Student: The site on this target, a DUF4174 domain-containing protein from Paracoccaceae, has a lone histidine in a loop, with arginines and prolines around it. We start from an 88-residue minibinder.

Target: MKFVTSILFTALCATHVVASDADTIFLDVTPSTDIGAYEWQNRVLVVFANSDRDPRLQDQLAMINEEVEALRERDVVVAIDTNPAMKSKLRTTFRPHGFMILLIGKDGHKALRKPFPWDIREISRTIDKMPMRQQEMRQDN

Starting binder: SEEEREEEERDELMLKAMFEELKGLKKIFGGDMDDEDIKESFESLIYIKKQAPKILKKIKNNPKLKKLLYKVLDLLAKVFELLKKKIA

Backbone model:
């Protein structure tokens, strides 16, 4: 029991795991989260659902988790909002009626809006057509 | 089997989500809609219309899911008619 209940070691491991998980592309969404904070820094993939139990949300999250590096390469951060009662700034701004994904370019442009799950490959293709993305790719050559 | 129970739970959650979404669409049609709102509404309704029959094929022996599906289909028909009037 000392190994499992070693308070100091367990606390350090928990802290280390949390710090390592902070490298994820998922934002910590609050009622005041504002897309404007990411302008000129990140593209934002917003995923709305009316419940965290929505199967469309589950499908979309599975796809995102399989392709995290494709999104990270394109400077994409992901905002998940599953609570309409919160009336977050994201919801008052974009007014989803149910499940919806929304892709915001670095310039604040709404590039993609779908009321059903959408493949990360398709999202990536939309991003790769953006002028700023094309400029980024040219500079990497 | 456990897989069948999990699939039925998923279908129930999907039908409940569809029902709530249709209620939300009905409410939105009472306000101003731009072209993007209209397009998204059609895409949502068409998606629901495509998914509901797939669930119907699976619910032969589940009265709870069957009742929920009928509620979704009834509301879907009403919401389609409202959207058609909105764009006419």

How should I read the results?

Tutor: Every structure and outcome here is a model's prediction, plausible but unchecked by experiment. Each round is compared with the current lead, initially the starting binder, which meets the target through its first and second helices.

Student: What does R to K at position 10, in the first helix, do?

Tutor: It is predicted to be very damaging. The binder's R10 rests against the target's P55 and forms a salt bridge with D59. Lysine keeps only the proline contact, so positive charge alone seems insufficient without arginine's reach and broad tip.

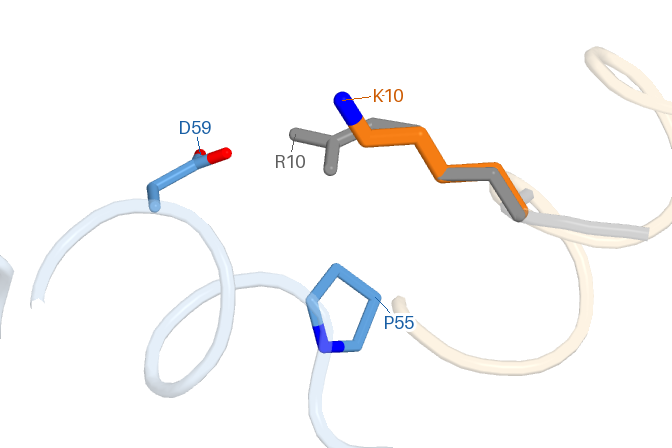
R to K at position 10 beside target P55 and D59, with the old side chain gray, the new one orange and target residues blue. Each close-up shows one of several predicted models, with close polar atoms joined by dashes; the text counts only contacts that most of the models share.

Student: What about E to W at position 36 with Y to K at position 47, both in the second helix?

Tutor: The calculation strongly disfavors the pair. E36 pairs with the target's K110 and R113, while Y47 lies against its R56, F116 and P117. Afterwards the model cannot place the binder reliably, and the replacements' effects cannot be separated.

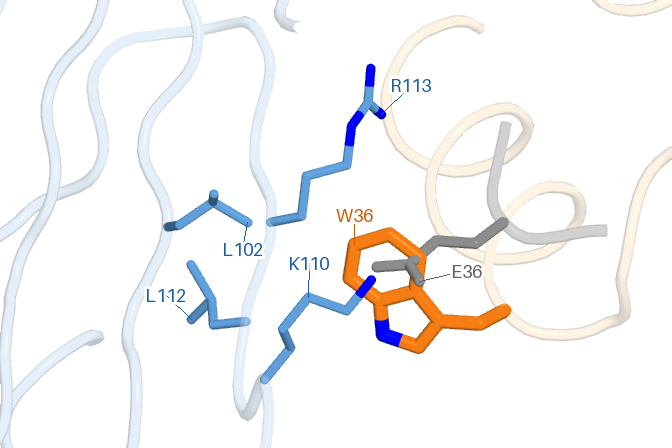
E to W at position 36, with target L102, K110, L112 and R113.

Student: And E to D at position 36 alone?

Tutor: That is predicted to be tolerated, without gain, so the lead stands. The shorter acid gives up the salt bridges and only grazes the target's R113, suggesting that those bridges contribute little.

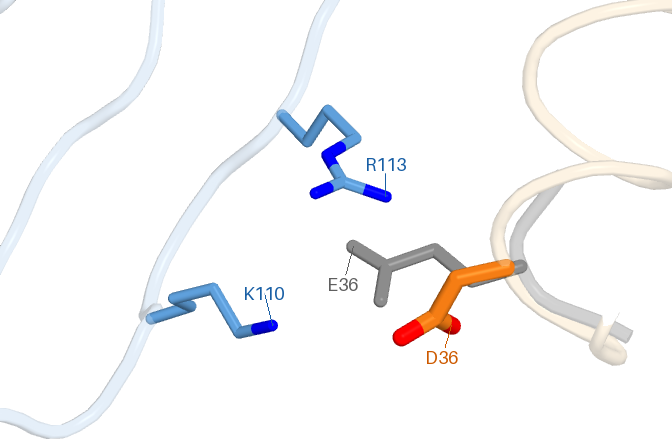
E to D at position 36, with target K110 and R113.

Student: How does S to D at position 44 fare?

Tutor: It is disfavored by the calculation. Both side chains touch the target's P115, though the binder's E36 loses contact with R113. A charged group may sit poorly against a proline ring, but the contacts do not settle the cause.

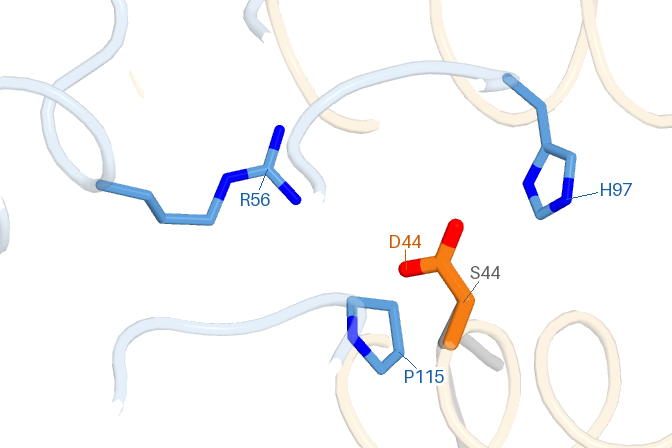
S to D at position 44, with target R56, H97 and P115.

Student: Back in the first helix, what about M to A at position 14?

Tutor: The prediction is severely damaging. Methionine lies across the target's P55 and R56, and with alanine no dependable binding arrangement emerges. A methyl group probably cannot cover that surface.

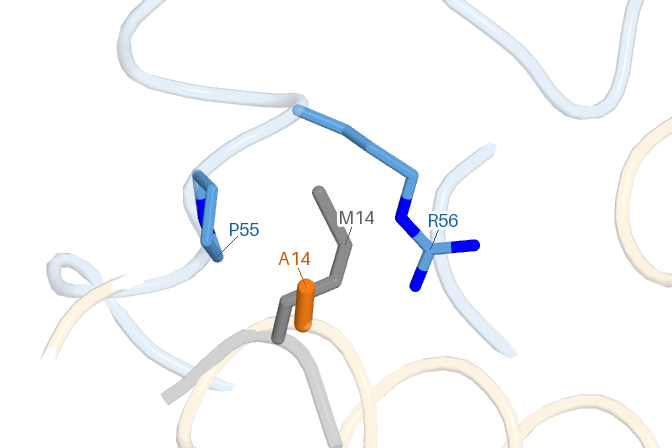
M to A at position 14, with target P55 and R56.

Student: What follows from D to E at position 37?

Tutor: This replacement is predicted to be advantageous and enters the current lead. The binder's salt bridge moves from the target's R113 to R95. The extra methylene presumably brings R95 within reach, while the binder's E40 still serves R113.

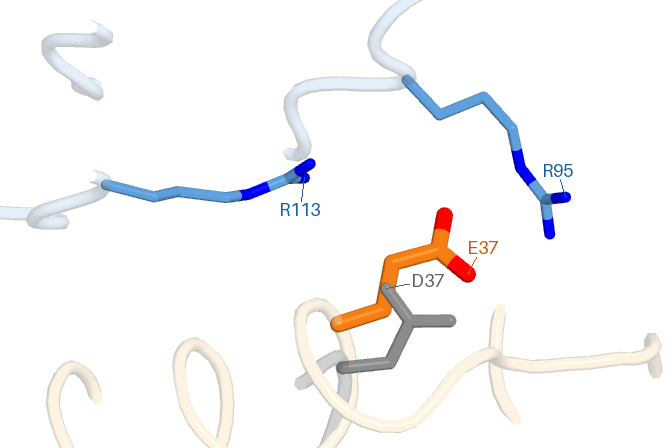
D to E at position 37, with target R95 and R113.

Student: And E to R at position 21?

Tutor: The calculation disfavors it heavily. E21 forms a salt bridge with the target's R56 and touches H97 and G98. Arginine merely brushes H97 and P115, and the binder's Y47 loses contact with R56. Like charges probably repel here.

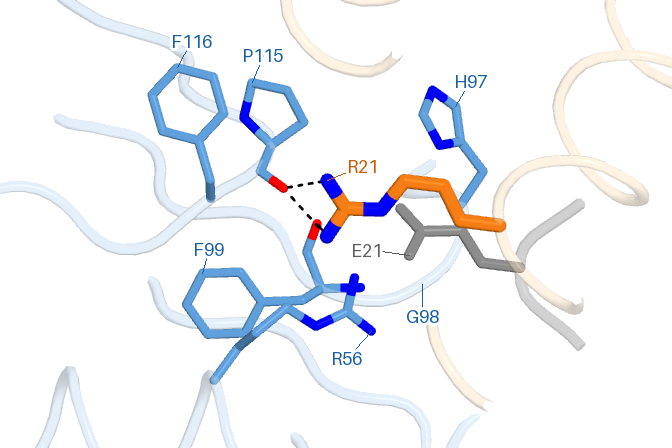
E to R at position 21, with target R56, H97, G98, F99, P115 and F116.

Student: What about E to W at position 43?

Tutor: It is predicted to be very damaging. Tryptophan preserves the contact with the target's P115 but cannot make glutamate's salt bridge to K114. The binder's E36 and E40 also lose contact with K110 and M100 respectively, so its bulk may disturb the helix's fit.

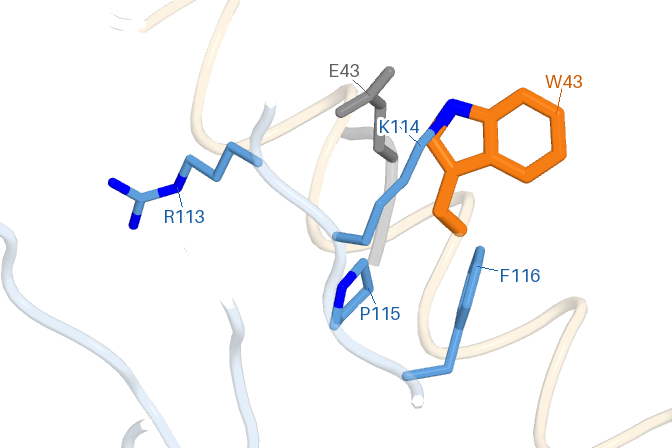
E to W at position 43, with target R113, K114, P115 and F116.

Student: Suppose we combine E to I at position 36 and E to S at position 37.

Tutor: Together they are strongly disfavored. I36 touches the target's H97 instead of K110 and R113, and S37 loses the R95 bridge without finding another steady partner. Stripping neighboring acids from opposite a basic patch is a plausible cause, though neither replacement is isolated.

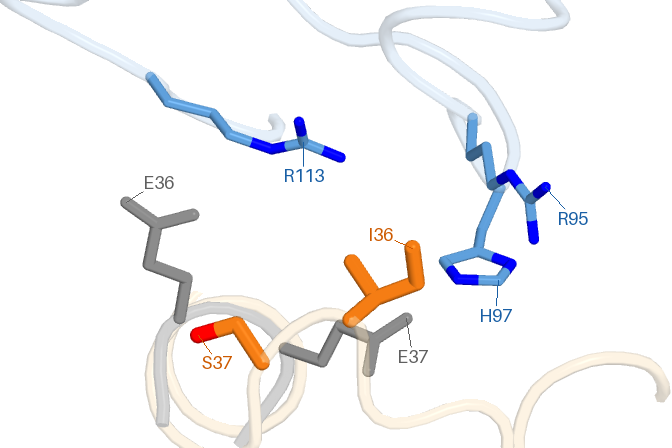
E to I at position 36 and E to S at position 37, with the old binder overlaid on the new pose and target R95, H97 and R113.

Student: How about E to M at position 43?

Tutor: Methionine is predicted to be damaging, though less so than tryptophan. It touches the target's P115 and F116 but likewise lacks the K114 salt bridge. Added nonpolar contact apparently does not repay the lost charge pairing.

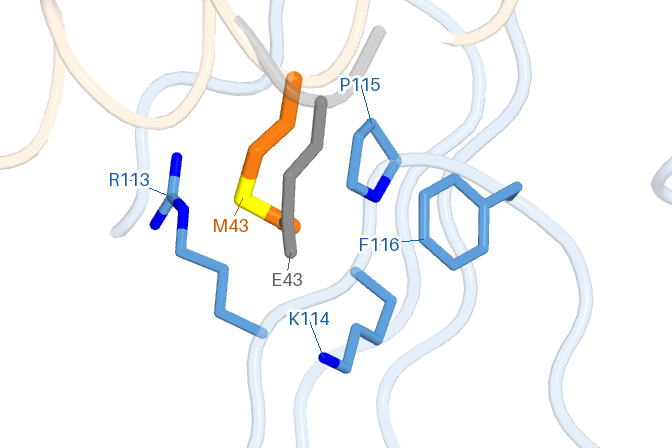
E to M at position 43, with target R113, K114, P115 and F116.

Student: And R to Y at position 10 with E to D at position 37?

Tutor: The calculation disfavors these by a wide margin. The binder sits differently, with tyrosine against the target's P55, R56 and D59, hydrogen-bonding to D59 in place of the salt bridge. D37 has no steady partner, so the R95 bridge disappears too. Either loss could contribute.

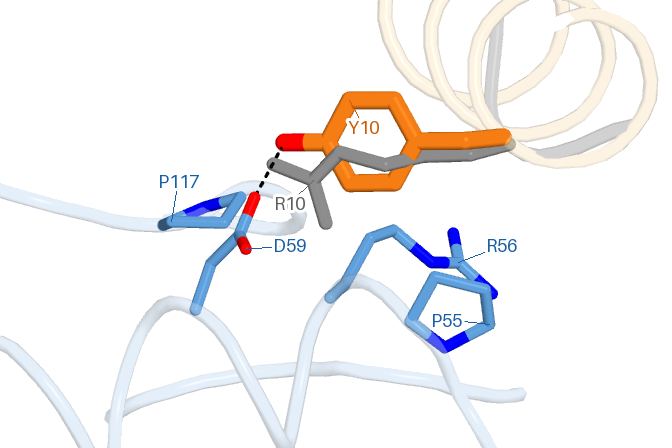
R to Y at position 10, with the old binder overlaid on the new pose and target P55, R56, D59 and P117.

Student: What comes of L to N at position 13 with M to F at position 18?

Tutor: The pair is favored, and both replacements join the current lead. N13 touches the target's R53 and P55 as leucine does. F18 reaches R56, where methionine has no steady contact, and aromatic rings often suit arginine. The gain comes despite lost bridges from the binder's E9 to R53 and E36 to K110, but it cannot be assigned to either replacement.

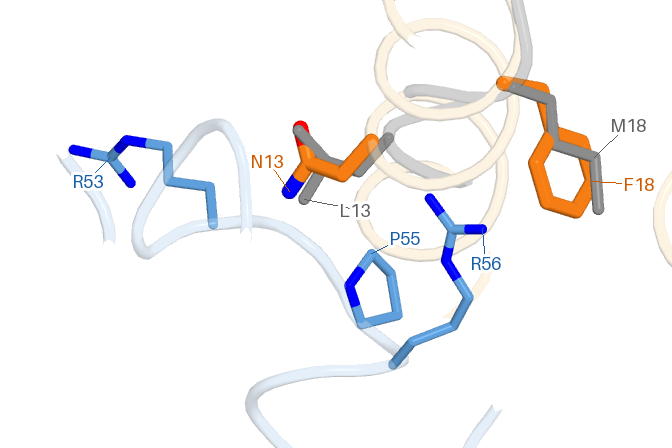
L to N at position 13 and M to F at position 18, with target R53, P55 and R56.

Student: What about A to W at position 17?

Tutor: It is predicted to be highly damaging. Alanine sits against the target's D54, and with tryptophan the model finds no trustworthy placement. There is probably too little room for the rings.

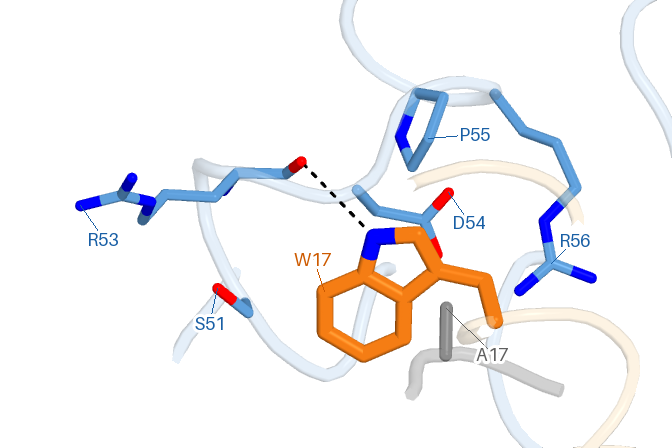
A to W at position 17, with target S51, R53, D54, P55 and R56.

Student: And E to D at position 21?

Tutor: The calculation favors it, and D21 is carried into the current lead. Either acid bridges to the target's R56, touches H97 and G98, and hydrogen-bonds to the F99 backbone. The contacts therefore do not explain the gain, though a shorter chain may sacrifice less flexibility on binding.

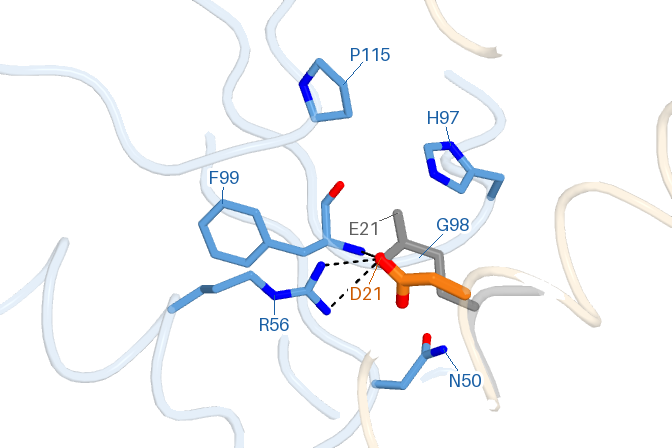
E to D at position 21, with target N50, R56, H97, G98, F99 and P115.

Student: What about L to Y at position 25 with L to E at position 73?

Tutor: They are predicted to be tolerated, leaving the lead unchanged. Tyrosine touches the target's H97 as leucine does, and position 73, in the third helix, has no steady target contact either way. Among other shifts, the hydrogen bond to H97 passes from the binder's E40 to E37.

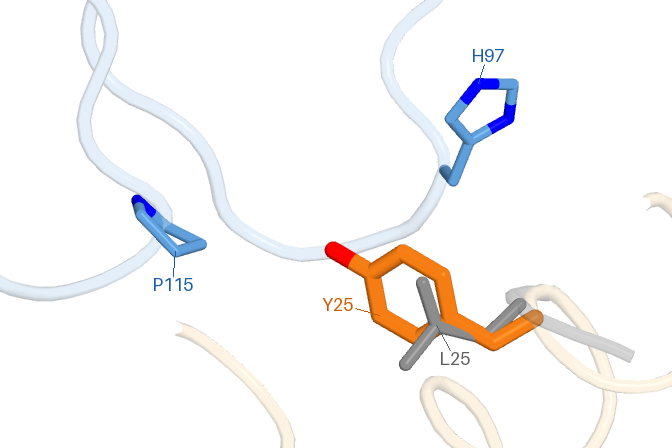
L to Y at position 25, with target H97 and P115.

Student: And L to Y at position 25 by itself?

Tutor: The calculation is again indifferent, so L25 stays. The target's H97 gains contact with the binder's I28 and E37 while losing D21 and E40, apparently an even trade. The comparison suggests that E73 makes little difference.

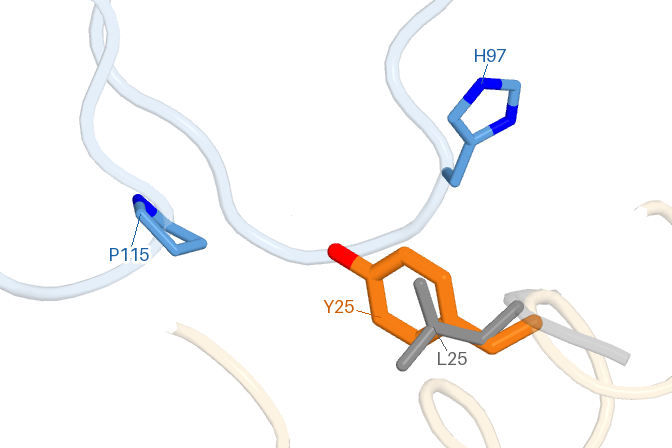
L to Y at position 25, with target H97 and P115.

Student: What about I to V at position 28 with E to H at position 36?

Tutor: Both together are predicted to be tolerated, but are not kept. Valine rests against the target's H97, which isoleucine only skims, while histidine gives up glutamate's contact with R113. The effects may be small or may cancel.

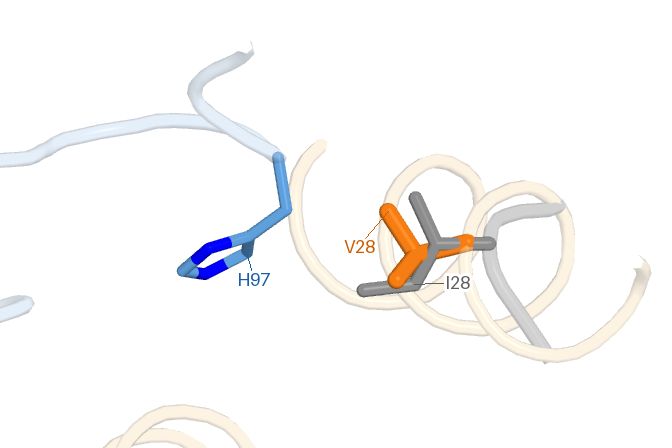
I to V at position 28, with target H97.

Student: Which design is best overall?

Tutor: The current lead, with N13, F18, D21 and E37. The calculation favors it greatly over the start and models its interface with confidence.

Final binder: SEEEREEEERDENMLKAFFEDLKGLKKIFGGDMDDEEIKESFESLIYIKKQAPKILKKIKNNPKLKKLLYKVLDLLAKVFELLKKKIA

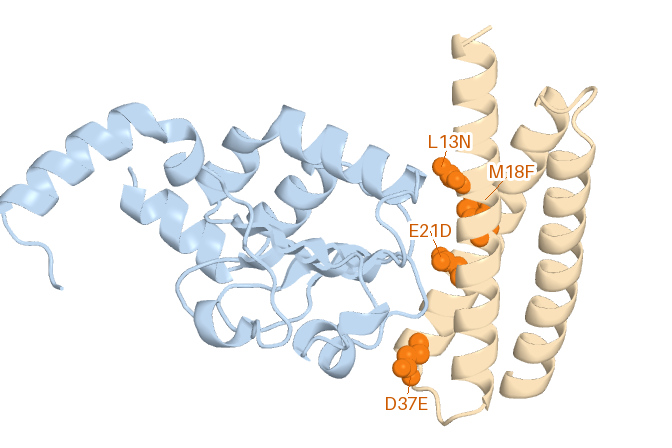
The final complex, with the target pale blue, the binder pale orange and side chains that differ from the start as orange spheres.

Student: So what does this target want from a binder?

Tutor: The predictions favor well-placed acids facing its basic residues: binder D21 for target R56, E37 for R95 and E43 for K114. E40 engages R113 and H97, though it is never varied. They also favor arginine at binder position 10 for target D59, methionine at 14 across P55 and R56, and small side chains at 17 and 44. N13 with F18 helps as a pair, and Y47 covers target F116, although its own contribution is unresolved.

Binder positions 25, 28, 36 and 73 appear to allow some variation. The predictions argue against lysine at 10, trimming 14 to alanine, bulk at 17, positive charge at 21, nonpolar replacements at 43, aspartate at 44, and removing the acids at 36 and 37 together.